Q: The target is a CopG family transcriptional regulator from Gammaproteobacteria: MPNKTKVSFAVPTNLKNELQEHVIKDGYGLRGKSKWISEAVESLFEYNEFLELISYSDEMYGFDQIETAVLDYSLKHKLDKAVVEIRKEFPTLEGVKSRIMRTAVLQRILRS

The starting design is a 67-residue minibinder: NEESEEEKEERFERQLKLVLENLPRLVKKVREAIKSGMSDEEIVEKYPMIPEQIKRLLIAHVRKELQ

The predicted pose of the binder on its target:
């Protein structure tokens, strides 16, 4: 898969369970989790205030669940740019990539 | 095919729990806004990235917490 890359992120059990439930209910199938998550990330970046929304998240040192998604390189590039923008505006935030991924999943669930 | 009122209420409760768990800085900002005397409508308008019904549930939750 030359134009794709794997991203892993920490997620609390509640959010992981809701993600799994939505992937099933939305009819995404066995391999559809990455597509569902990719669409969530794309939709997050469509908000004018997506940096602010991401800043509301917690570091969550107690996270012990991991999710993985395979993203197109074009989306990965947008993700990397967003990491840079967040670090500039909120330089004390840690785990920025994970925050973006969790927030993307969360906002899609909240809007379903 | 349509979600029952009971199912809808359960969904909103789950969504509120997700917000409390995953957006603690938003919860803090809403608490500060309430303490400063901001109205529910002003708070709802301030955070357009969050669906309205979720914001109203969060506001109610924080007001009960502050009692």

How does it sit?

A: Its first helix lays Leu18 against target Asn14, Leu15, Glu18 and Leu106. Binder Leu23, Arg25, Leu26, Lys29 and Tyr47 gather around target Tyr56, while loop residues Met49 and Pro51 reach target Arg111. All structures and outcomes here are computed, with no experimental check.

Q: Binder Leu18 has those partners, and Leu23, in a loop, touches target Tyr56 and Leu106. Does L18F/L23Q weaken or strengthen the predicted grip?

A: It weakens it greatly, leaving no reliable placement. Extra bulk at 18 or polarity at 23 may spoil the hydrophobic fit. The start remains the reference, the best design so far.

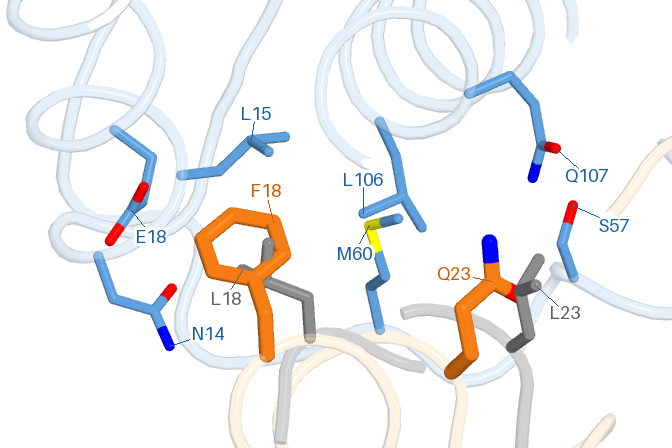
L18F/L23Q near target Leu15 and Leu106, with old side chains gray, new ones orange and target residues blue. In every panel, a dashed line is a polar contact in that particular model; the text goes by what most predictions agree on, which may be fewer bonds.

Q: Gln15, in the binder's first helix, touches target Leu110 and hydrogen-bonds to Ile109's backbone. Does Q15K tighten or loosen the modelled complex?

A: It tightens it and becomes the reference. Lys15 bonds to the backbones of target Leu110 and Ser112, plausibly because its charged tip suits the chain's end. Binder Ile54 gains contact with Leu110, although Arg11 loses its bond to Ser112.

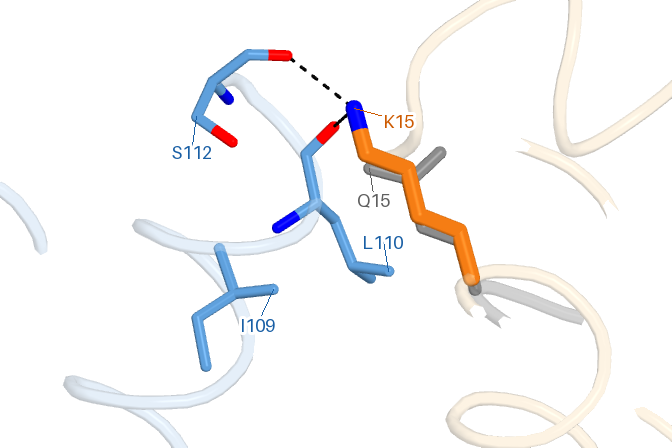
Q15K beside target Ile109, Leu110 and Ser112.

Q: Binder Pro51 rests on target Leu110 and Arg111, and fourth-helix Ile54 on Leu110. Is P51K/I54F predicted to be a stronger binder or a weaker one?

A: Much weaker. Phe54 still meets Leu110, but Lys51 touches only Arg111, and binder Lys15 loses its Leu110 bond. A looser loop or aromatic crowding could be responsible.

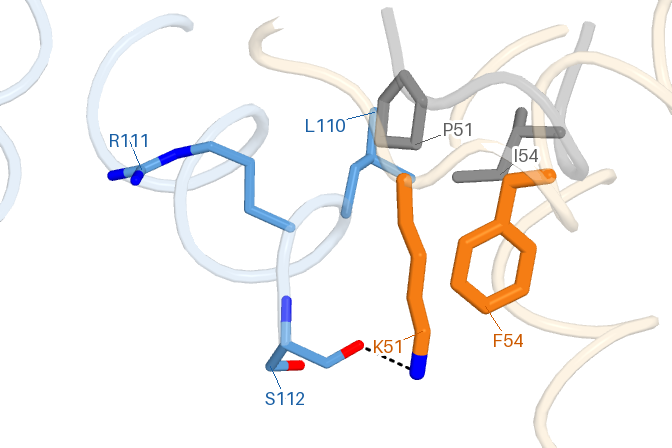
P51K/I54F beside target Leu110, Arg111 and Ser112.

Q: Pro24 opens the binder's second helix against target Asp58. Is predicted binding lower or higher after P24L?

A: Far lower, with no dependable pose to inspect. Proline's rigid ring may set the turn into this helix.

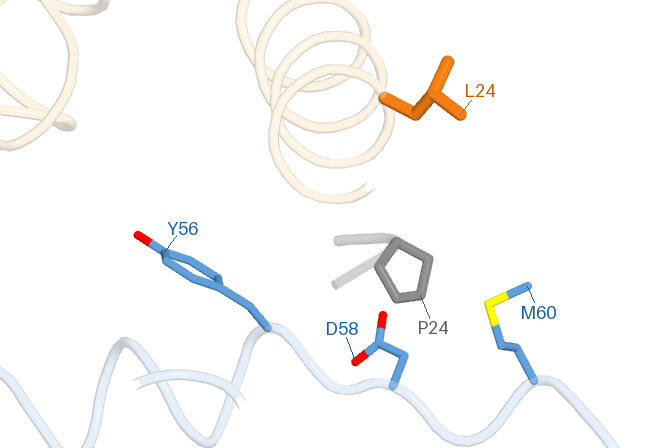
P24L overlaid on the reference pose, near target Tyr56, Asp58 and Met60.

Q: Binder Met49 touches target Glu49 and Leu53, and its backbone bonds to Arg111. What does M49A do to the predicted grip?

A: Essentially nothing, so the reference stays. Alanine keeps those contacts, suggesting that methionine's length is dispensable.

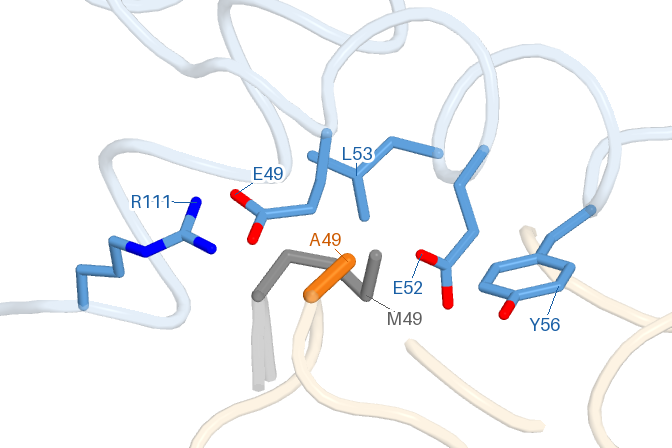
M49A among target Glu49, Leu53 and Arg111.

Q: K15E/M49Y changes that methionine and the lysine bonded to target Leu110 and Ser112. Is the modelled complex tighter or looser?

A: Much looser. Binder Tyr49 bonds to target Glu49, but Glu15 loses both backbone bonds. Glutamate cannot donate to carbonyl oxygens, a plausible cost, though tyrosine may also contribute.

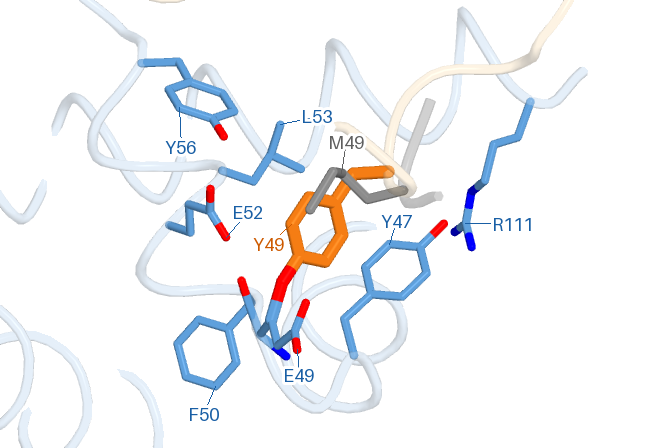
M49Y among target Tyr47, Glu49, Glu52 and Leu53.

Q: The binder's second-helix Arg25 lies against target Tyr56, shares a backbone bond with it and forms a salt bridge with Asp58. Fourth-helix Gln53 has no lasting target contact. Is R25G/Q53E expected to bind more strongly or weakly?

A: More strongly, and both edits join Q15K in the reference. Gly25 keeps the backbone bond, Glu53 stays unengaged, and binder Asn22 gains a backbone bond with target Asp58. Glycine may let the main chains settle together, though neither edit is isolated.

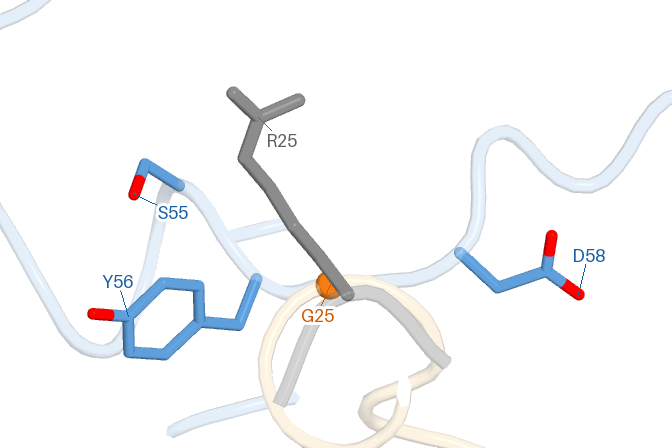
R25G beside target Ser55, Tyr56 and Asp58.

Q: Binder Leu26, in the second helix, touches target Tyr56, and Pro51 meets Leu110 and Arg111. Does L26V/P51L lower or raise predicted binding?

A: It lowers it sharply. Val26 retains Tyr56, but binder Leu23 loses it and target Leu53. Leu51 trades packing against Leu110 for a backbone bond. Both hydrophobic patches may fit less well.

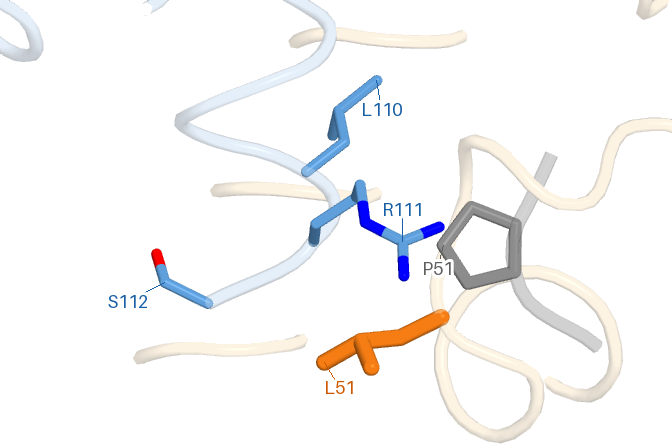
P51L beside target Leu110, Arg111 and Ser112.

Q: In the binder's first helix, Arg11 only grazes target Ser112, while Lys15 bonds there and to Leu110. Does R11Y/K15W strengthen or weaken the predicted grip?

A: It weakens it greatly. Tyr11 finds no steady partner, and Trp15 touches Leu110 without either bond. Packing alone apparently cannot replace them.

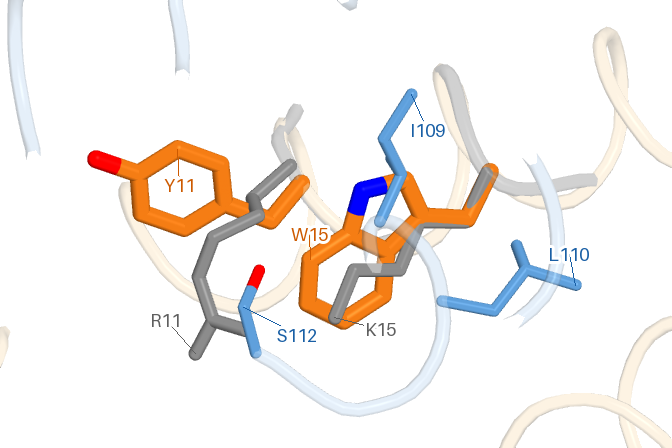
R11Y/K15W near target Ile109, Leu110 and Ser112.

Q: The binder's loop residues Tyr47 and Pro48 touch target Tyr56 and Glu49, respectively. Does Y47S/P48N tighten or loosen the modelled complex?

A: Neither, and the reference stands. Ser47 merely brushes target Glu49, while Asn48 bonds to target Tyr47 and Arg111. Binder Met49 now reaches Tyr56, perhaps compensating for the missing ring.

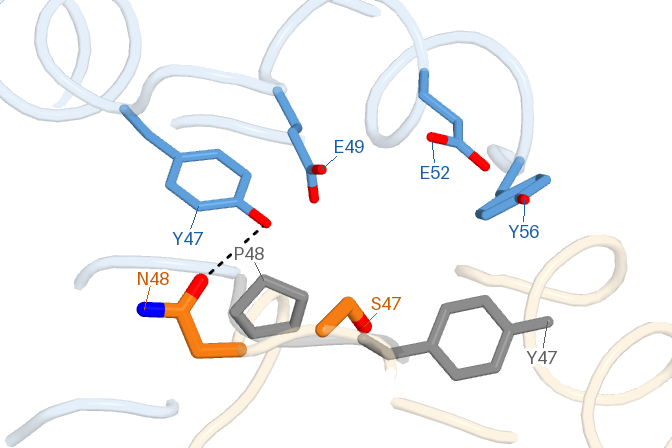
Y47S/P48N near target Tyr47, Glu49 and Tyr56.

Q: The binder's first-helix Val19 touches target Leu110, and Met49 meets Glu49, Glu52, Leu53 and Arg111. Is V19I/M49Y a stronger or weaker predicted binder?

A: Far weaker. Ile19 keeps Leu110, but Tyr49 touches only target Tyr47 and Leu53, losing the Arg111 bond. Both Tyr49 variants fare badly, hinting that the ring displaces the loop.

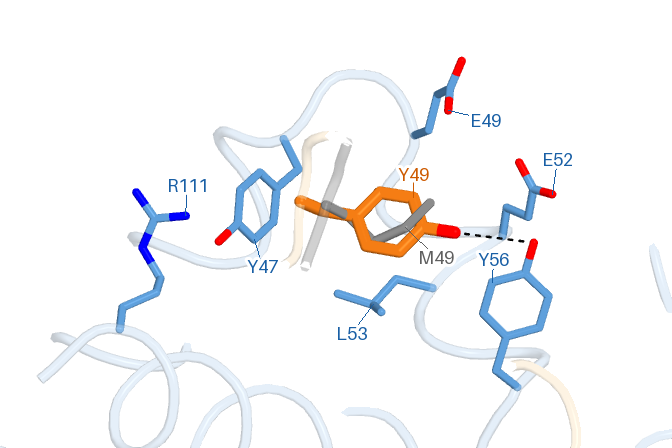
M49Y near target Tyr47, Leu53 and Arg111.

Q: Binder Leu23 nestles among target Leu53, Tyr56 and Leu106, with Pro51 on Leu110 and Arg111. Is computed binding higher or lower after L23M/P51E?

A: Much lower. Met23 misses Leu53, Glu51 hardly reaches its partners, and binder Met49 loses its Arg111 bond. Proline may be holding this loop in shape.

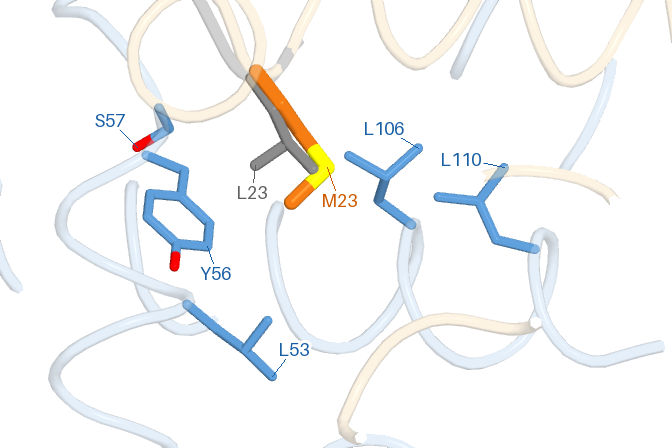
L23M among target Leu53, Tyr56 and Leu106.

Q: Binder Tyr47 leans on target Tyr56, and Met49 on Glu49, Glu52 and Leu53. How does Y47E/M49W affect the predicted grip?

A: It weakens it. Trp49 keeps Leu53 and reaches target Tyr47, Gln107 and Leu110, while Glu47 bonds to Tyr56 but approaches target Glu52. Charge repulsion or tryptophan's bulk may outweigh the gains.

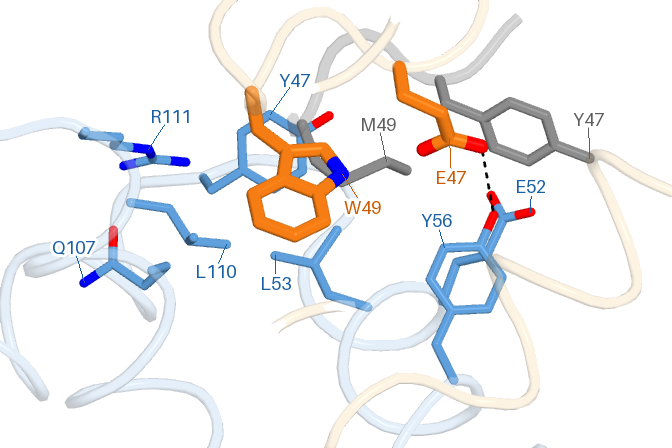
Y47E/M49W near target Glu52, Tyr56 and Leu110.

Q: Binder Lys15 bonds to target Leu110 and Ser112, and Gly25 to Tyr56. Does K15E/G25D loosen or tighten the modelled complex?

A: It loosens it. Asp25 preserves the backbone bond and rests on Tyr56, whereas Glu15 again loses both bonds, the likelier cause.

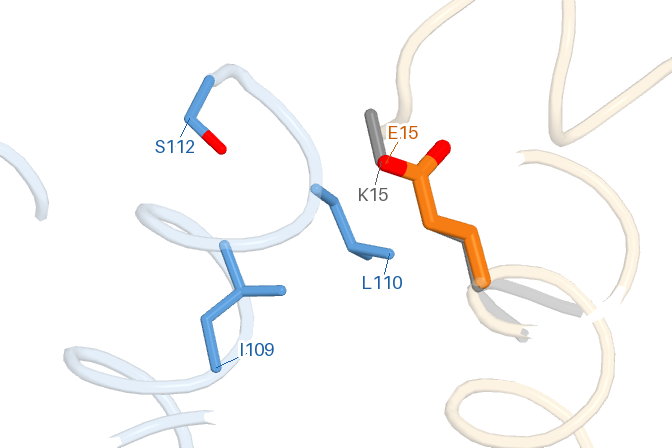
K15E beside target Ile109, Leu110 and Ser112.

Q: Binder Pro24 touches target Ser57 and Asp58, and Leu26 touches Tyr56. Is P24I/L26H predicted to be stronger or weaker than the reference?

A: Much weaker. Ile24 retains only Asp58, and His26 still meets Tyr56. These modest contact changes do not explain so large a drop.

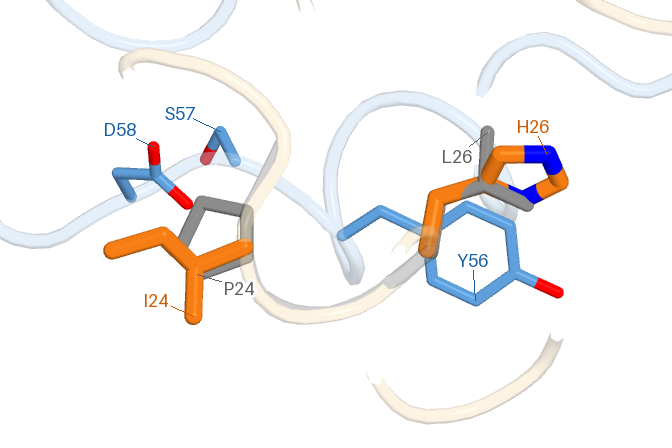
P24I/L26H beside target Tyr56, Ser57 and Asp58.

Q: V19M/P24K replaces that proline and the valine against target Leu110. Does predicted binding rise or fall?

A: It falls. Lys24 forms a salt bridge with target Asp58, but Met19 has no lasting contact. The charge pair seemingly cannot repay the lost packing or rigidity.

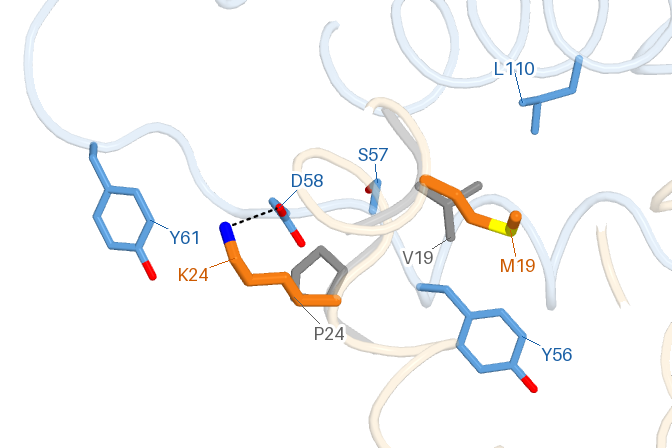
V19M/P24K near target Ser57, Asp58 and Leu110.

Q: Which design comes out best?

A: The predictions favor Q15K/R25G/Q53E, whose interface is confidently modelled: NEESEEEKEERFERKLKLVLENLPGLVKKVREAIKSGMSDEEIVEKYPMIPEEIKRLLIAHVRKELQ

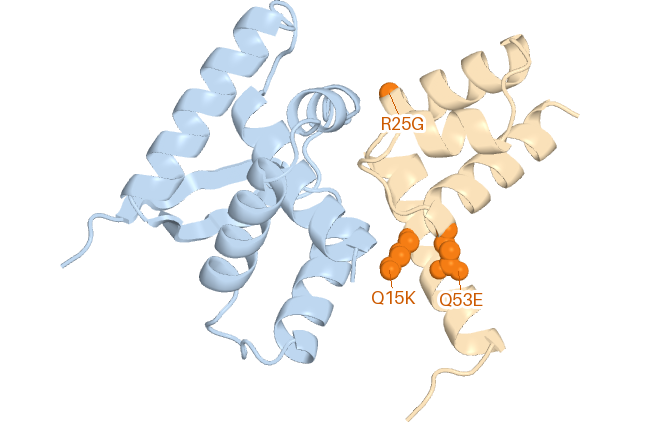
The final complex, target pale blue and binder pale orange, with side chains changed from the start as orange spheres.

Q: What does this target want from a binder?

A: The predictions favor lysine at binder position 15, donating hydrogen bonds to the backbones of target Leu110 and Ser112. They favor aliphatic side chains, binder Leu18, Val19, Leu23, Leu26 and Ile54, across target Leu53, Tyr56, Leu106 and Leu110. They also favor prolines at binder 24 and 51, and backbone pairing with target Tyr56 and Asp58, which binder Gly25 accommodates.

Binder position 49 accepts alanine or methionine, and 47 and 48 together tolerate small, neutral polar residues. The predictions discourage replacing either proline or Lys15, putting aromatics at 49, and placing an acid near target Glu52, though most of those warnings rest on paired edits.